The target is a large polyvalent protein associated domain-containing protein from Bacillota, or possibly one domain of it. Its binding site is a patch of strands, bordered by loops and helices, that mixes acidic, polar and aromatic side chains.

Target sequence: MKSTIVQSNSFEANRFKTISDFKDCMRWHGEVEFEWNGKNYSITHPDKISISEANKQETEKLCSTADEALEYKVGDDRLRDVITQVTVWSRTI

The binder is a nanobody, starting from this sequence: QVQLVESGGGLVQPGGSLRLSCVDSRSTVGGNRYNWYRQAPGKERELVAALGSFGGTNYADSVKGRFTISRDNAKNTVYLQMRDLKPEDTAVYYCNLIAYFSSEDNPWGQGTQVTVSS

Predicted complex (target, then binder):
């Protein structure tokens, strides 16, 4: 692999191993910074779950549930389909 | 417009130490992910260290245990402390950021040269 962006130990510890892991993170209002296909995203919890692409505030979606958040489009993919594969740069929980 | 300036490079013997600085005079350090990359001649640019927006650090396997990324919010400065330097660490080092609360692109700067040789 030509990409050397990720140290395997750190990113593996942060990686969501299952969709349930992601839902647990959302239940406890975990903040998440992740990358998919070269684009960076953040998840925060002002009142609802807020997902947006870095530098593109117009892409913000406010979601009432983790299941709704999992329908968010990261490029051409639904987050649900790739959430266990994204590179997690940081998370609070 | 984000403007990051790298400094602190130099010539050092194997086993030596250097501290690189990345100064952001136009914005605050908080809320961004900061990265240090390096590029040796004829090689692709590679990530060396990252300081995440929500805390935590990530390091390339080749530098883990020897390099430390940190920040000083009062000085709007991100550091890369390099210890036990090796010839394979020779490269131009660049910092950049991923912004979550602004829409500025972050073009690559000139970087700072680190040369490790006896």
């Amino acid at each position: 692999m030509k990409s050397t962006i990720v140290q395997s130990n750190s990113f593996e510890a942060n990686r969501f191993k299952t969709i349930s892991d992601f839902k647990d993170c959302m239940r406890w209002h975990g903040e998440v910074e992740f990358e998919w296909n070269g684009k960076n995203y953040s998840i925060t919890h002002p009142d609802k779950i807020s997902i947006s692409e870095a530098n593109k505030q117009e892409t913000e979606k406010l979601c009432s549930t983790a299941d709704e958040a999992l329908e968010y489009k990261v490029g051409d993919d639904r987050l649900r389909d790739v959430i266990t594969q994204v590179t997690v740069w940081s998370r609070t929980i | 417009q984000v403007q990051l300036v790298e400094s602190g490079g130099g010539l050092v013997q194997p086993g030596g130490s250097l501290r690189l600085s990345c100064v952001d005079s136009r914005s605050t350090v908080g809320g961004n992910r900061y990265n240090w990359y390096r590029q040796a001649p004829g090689k692709e640019r590679e990530l060396v260290a990252a300081l995440g927006s929500f805390g935590g650090t990530n390091y390339a396997d080749s530098v883990k245990g020897r390099f430390t990324i940190s920040r000083d919010n009062a000085k709007n400065t991100v550091y890369l402390q390099m210890r036990d330097l090796k010839p394979e660490d020779t490269a131009v080092y660049y910092c950049n950021l991923i912004a979550y609360f602004s829409s500025e692109d972050n073009p690559w700067g000139q970087g700072t040269q680190v040369t490790v040789s006896s």

Every structure and outcome here is a computational prediction, and none comes from an experiment. Residues are numbered sequentially along each chain, without an antibody numbering scheme.

At the start, target E33 forms a salt bridge with binder R33 and hydrogen bonds with binder S53 and Y100, while target W89 lies against binder R33, L47 and A50. Mutations are always in the binder, and each mutant is made from and compared with the best design so far, the incumbent.

What happens with N35Y in CDR1 and I98Y and Y100F in CDR3? Computed binding goes down sharply, and the mutant cannot be placed reliably on the target. N35 only grazes target W89 in the incumbent, I98 rests on target N40, and Y100 hydrogen-bonds to target E33. Phenylalanine lacks the hydroxyl for that bond, and the new tyrosines may crowd their neighbours, but these effects cannot be separated.

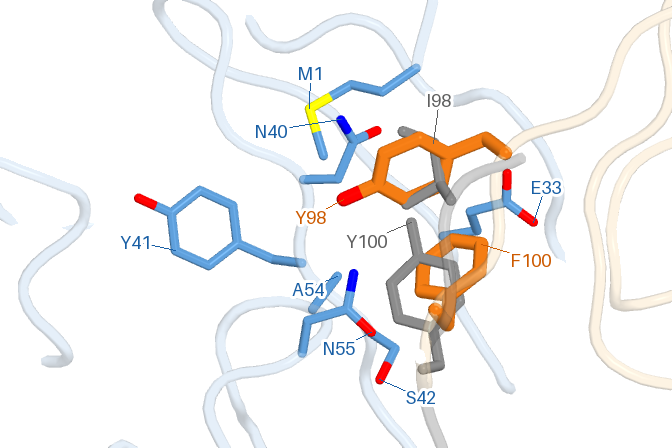
Y100F and I98Y are shown near target E33, N40 and Y41, with old side chains gray, new ones orange and target residues blue. Each close-up shows one of several predicted models, with close polar atoms joined by dashes; the description keeps to bonds found in a majority of the models.

How does G55N in CDR2 fare with I98A and A99N in CDR3? This mutant scores far below the incumbent and has no dependable binding geometry. Alanine offers target N40 less surface than I98 does. A99 bonds to target N55 backbone to backbone, and G55 brushes target S90, so either spot may lack room for asparagine.

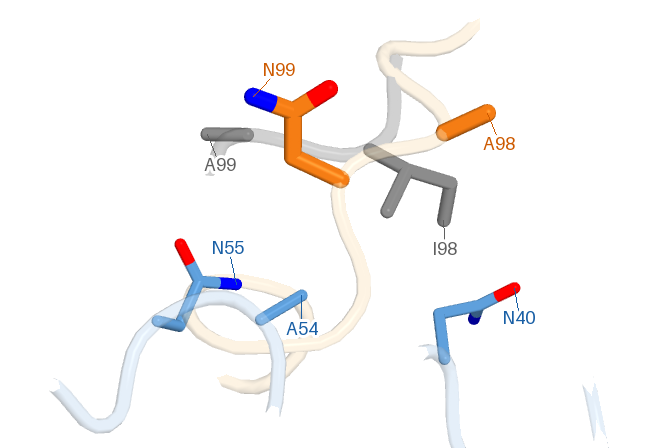
A99N and I98A are overlaid on the earlier pose beside target N40, A54 and N55.

What follows from S53T in CDR2 with Y100A and E104M in CDR3? The combination is expected to hurt greatly, and no trustworthy complex emerges. Y100 spreads across target E33, N40, Y41, S42 and A54, making the loss of its ring a likely cause. The changes to S53, which bonds to target E33, and E104, which skims target N55, could also contribute.

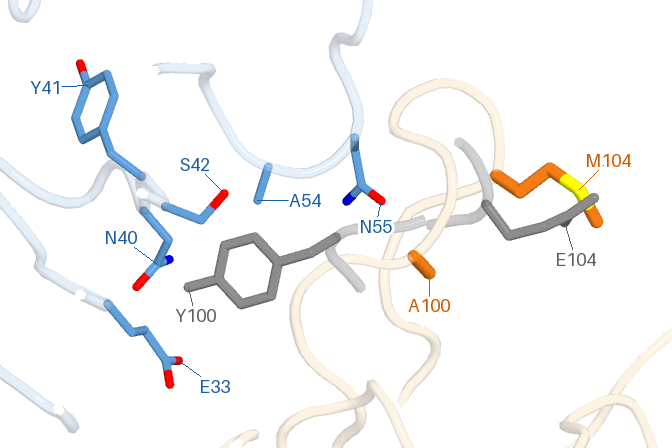
Y100A and E104M are overlaid on the earlier pose near target E33, Y41 and N55.

What does S53Y in CDR2 do alone? Computed binding goes up, and this mutant becomes the incumbent. The serine's side-chain hydrogen bond to target E33 disappears, but tyrosine keeps the backbone bond, packs against that glutamate and adds a backbone bond to target S90. The added packing and bonding apparently outweigh the lost polar contact.

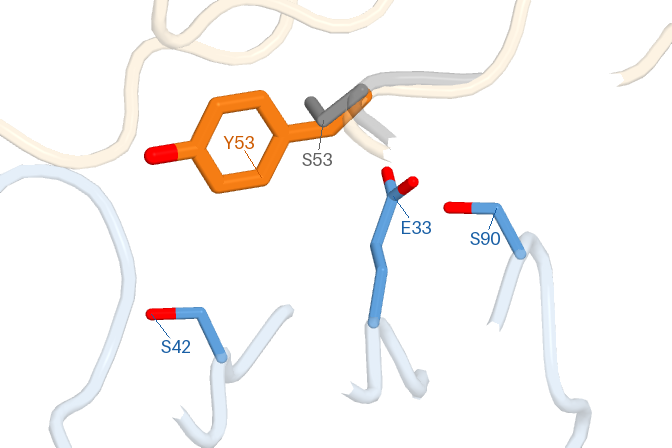
S53Y is shown with target E33, S42 and S90.

What if CDR2 takes G52F, Y53N and F54A? The result is a far poorer predicted binder with no clear placement. Alanine removes the F54 ring, which contacts target E31 to E33, S42, T44 and S90 to T92, and asparagine replaces the newly gained tyrosine. G52 sits close to target E33 and S90, where phenylalanine may not fit. Any of these could explain the drop.

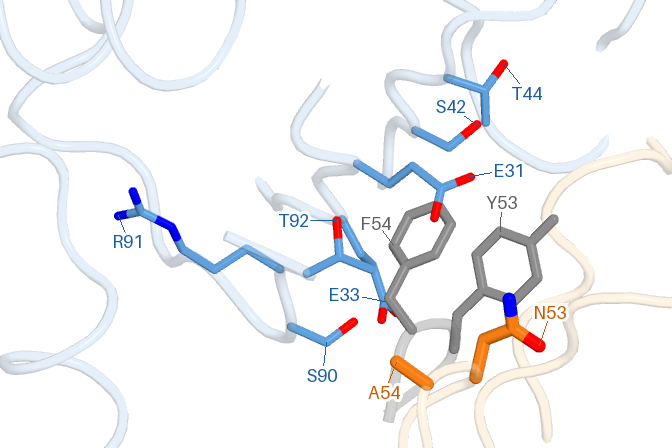
F54A and Y53N are overlaid on the earlier pose near target E31, E33, S90 and T92.

How do Y53P, F54W and Y59F in the same loop compare? They score far below the incumbent, and the binder shifts position. Proline still touches target E33, and tryptophan target E31 to E33 and T92, but both positions lose their backbone hydrogen bonds. Proline's constrained backbone or tryptophan's bulk may be responsible. Position 59 loses a faint contact with target S8, and binder R33 its bond to target N40. New CDR3 contacts with target T44, N55 and Q57 do not compensate.

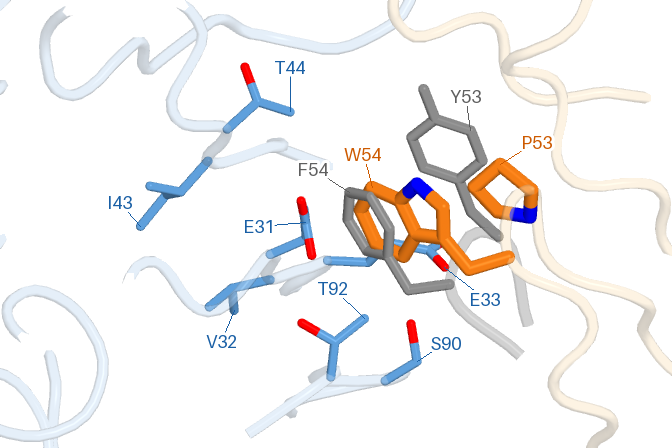
F54W and Y53P are shown with target E31, V32, E33 and T92.

What comes of G55Q in CDR2 with S102Y and N106L in CDR3? Computed binding falls steeply, leaving the binder's position uncertain. The old contacts explain little: G55 and S102 merely graze target S90 and N55, respectively, and N106 has no consistent partner. Crowding or altered loop shape is possible.

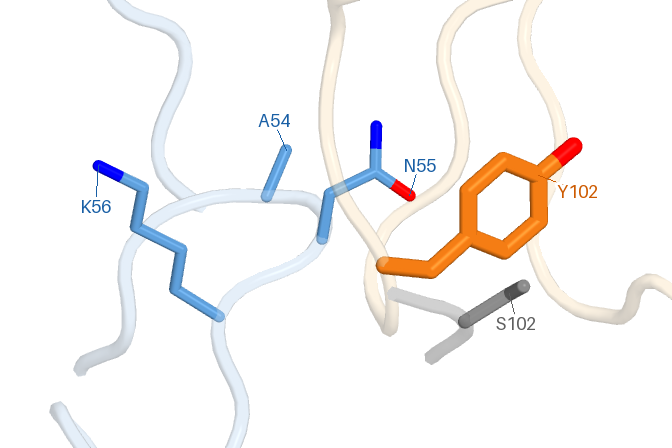
S102Y is overlaid on the earlier pose beside target A54, N55 and K56.

What about R33Y, N58Y and Y100Q, one in each CDR? Together they are expected to hurt badly, and the complex cannot be modelled with confidence. Tyrosine cannot reproduce the salt bridge from R33 to target E33, and glutamine lacks the broad ring of Y100. N58, which touches target F11 and bonds to the backbone of target W89, also becomes much larger. No single mutation can be blamed.

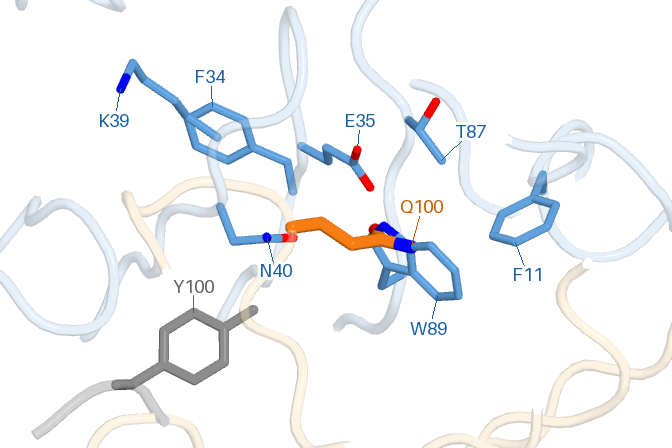
Y100Q is overlaid on the earlier pose, with target F11, E35, N40 and W89 drawn.

Where do G52S and F54L in CDR2 with S103E in CDR3 lead? This mutant is a better predicted binder and becomes the incumbent, retaining S53Y. S52 hydrogen-bonds to target E33, which glycine hardly reached. L54 keeps much of the phenylalanine's packing, though not with target S42, T44 or R91, and its backbone bond moves from target S90 to E33. E103 packs against target N55 and makes a backbone bond to it, but sits near the like charge of target E58.

Elsewhere, binder E44, Y53 and G56 gain hydrogen bonds to target T4, S42 and S90, respectively. Binder R33 loses its salt bridge and packing with target E33, and Y53 its backbone bond to target S90. The reorganized bonding plausibly explains the gain, but credit belongs to the mutations as a set.

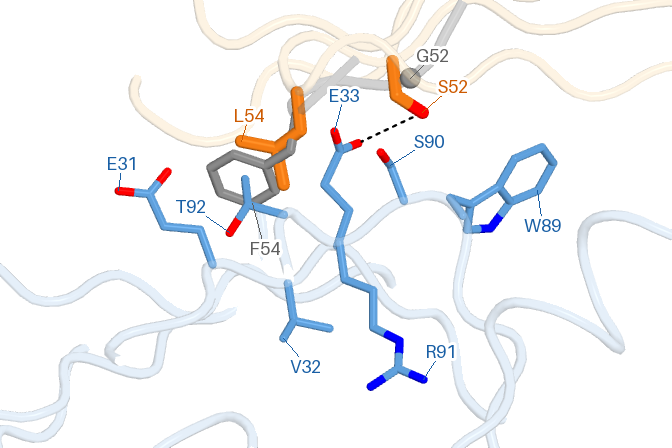
F54L and G52S are shown with target E31, V32, E33, S90 and T92.

What is the effect of S102R alone in CDR3? Computed binding drops a long way, with no reliable docking arrangement. S102 only brushes target N55, so lost contacts hardly account for this. Arginine may be too large here, or its charge may sit poorly near target K56.

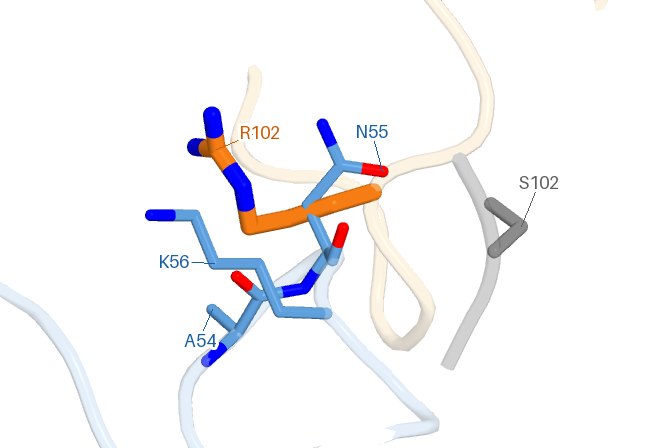
S102R is overlaid on the earlier pose beside target A54, N55 and K56.

How does L54S in CDR2 perform? It scores far below the incumbent and yields no convincing complex. Leucine nestles against target E31, V32, E33, S90 and T92. Small, polar serine probably cannot fill that space, suggesting a need for hydrophobic bulk.

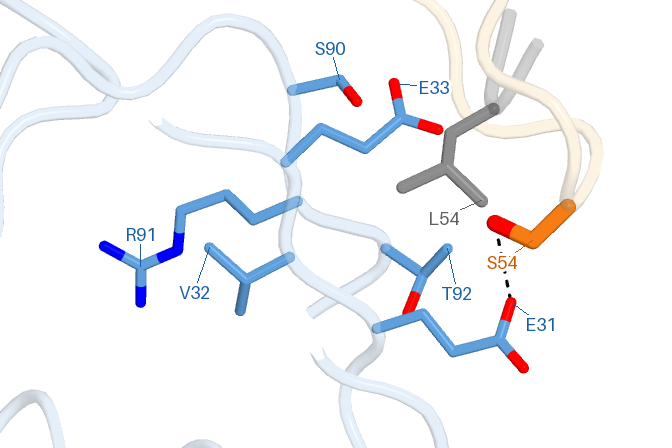
L54S is shown with target E31, V32, E33, S90 and T92.

What results from R33N in CDR1 with E103I and E104F in CDR3? The mutant is a much poorer predicted binder whose orientation is unresolved. Asparagine may be too short to bond to target N40 and cover target W89 as R33 does. Both glutamates make backbone bonds to target N55, which hydrophobic replacements might disturb by reshaping the loop.

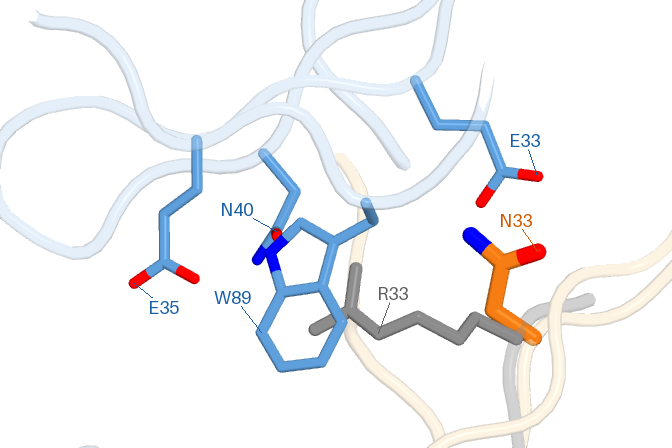
R33N is overlaid on the earlier pose near target E33, E35, N40 and W89.

What does E104V in CDR3 do by itself? Computed binding stays about level, and the incumbent remains. Valine preserves the backbone bond to target N55, suggesting that glutamate's charge is dispensable here. The bond from framework E44 to target T4 disappears at little apparent cost.

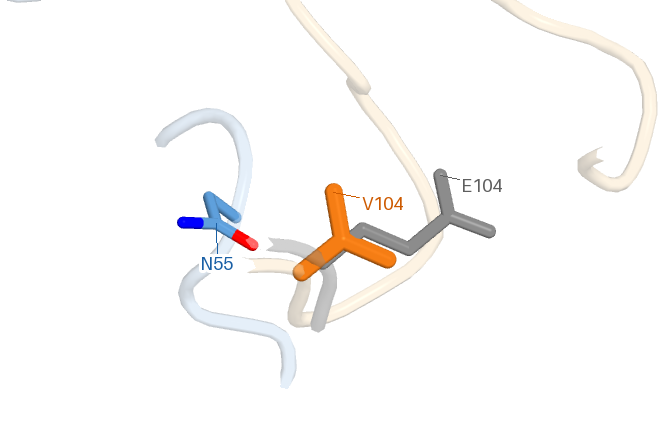
E104V is shown beside target N55.

How do G56F and N58W in CDR2 work with S102G in CDR3? They are expected to hurt substantially, and the binder moves. F56 contacts target S8, F11, W89 and S90, and W58 contacts target N9, F11 and W89, but these positions lose their hydrogen bonds to target S90, S10 and W89. G102 remains peripheral. Binder R33 regains its salt bridge and S52 bonds to target S90, while binder Y53 and E44 lose their hydrogen bonds. Extra aromatic packing seems a poor trade for the earlier polar fit.

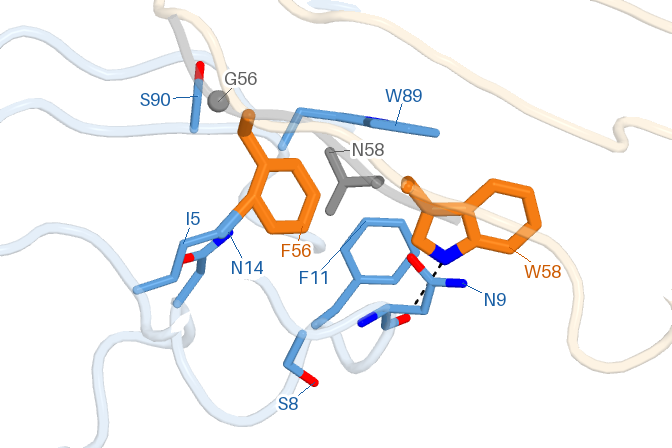
G56F and N58W are shown with target S8, N9, F11, W89 and S90.

What happens with S52Y and G56A in CDR2 and Y100V in CDR3? Computed binding goes far down, and no placement is credible. Tyrosine may not fit where S52 bonds to target E33, and alanine may distort the G56 backbone that bonds to target S90. Valine also lacks the ring and hydroxyl of Y100, so the cause is ambiguous.

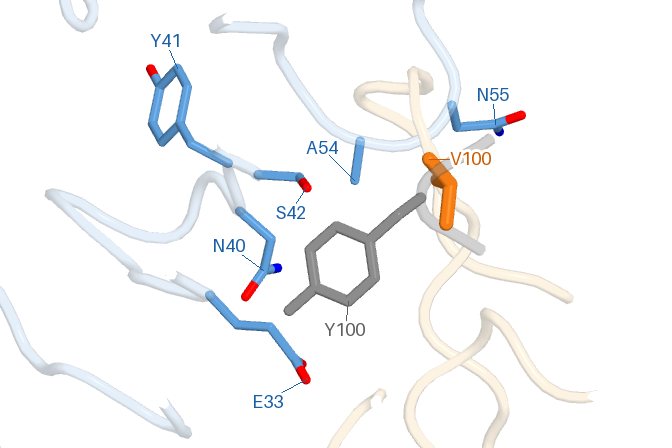
Y100V is overlaid on the earlier pose near target E33, N40, Y41 and S42.

How does Y100T in CDR3 fare alone? It is a far poorer predicted binder, without a well-defined complex. Y100 bonds to target E33 and the backbone of target N55 while covering target N40 to S42 and A54. Threonine has a hydroxyl too, but probably lacks the reach and surface for this role.

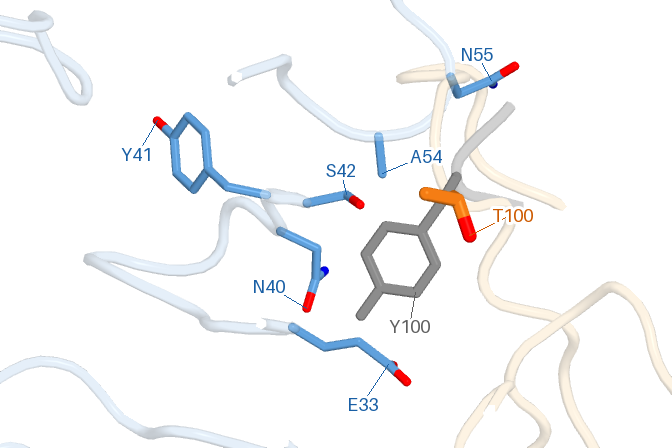
Y100T is overlaid on the earlier pose near target E33, Y41, S42 and N55.

The best design carries G52S, S53Y, F54L and S103E. It scores far above the start in predicted binding, with moderate confidence in its modelled interface.

Final sequence: QVQLVESGGGLVQPGGSLRLSCVDSRSTVGGNRYNWYRQAPGKERELVAALSYLGGTNYADSVKGRFTISRDNAKNTVYLQMRDLKPEDTAVYYCNLIAYFSEEDNPWGQGTQVTVSS

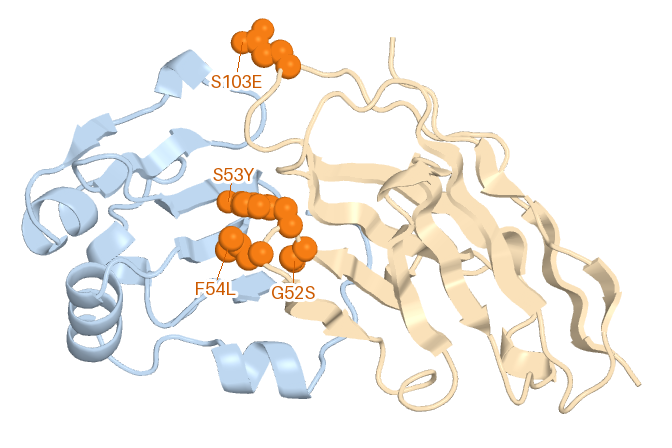
The final complex is shown with the target pale blue, the binder pale orange and side chains that differ from the start as orange spheres.

The predictions favor a binder that surrounds target E33 with a small hydrogen-bonding residue at position 52 and tyrosines at 53 and 100, with a medium-sized hydrophobic side chain such as leucine at 54. Single mutations support the roles of 53, 54 and 100, whereas S52 and the choice of leucine over phenylalanine are supported only in combination. Binder R33, L47, A50 and N58 cover target W89, G56 bonds to target S90, and CDR3 holds target N55 through backbone bonds, tolerating glutamate or valine at 104.

The predictions disfavor small replacements at binder positions 54 and 100, and arginine at 102. Less certainly, because the evidence comes from combined mutations, they also disfavor proline at 53, replacing R33, and larger side chains than the best design has at 52, 55, 56 and 58.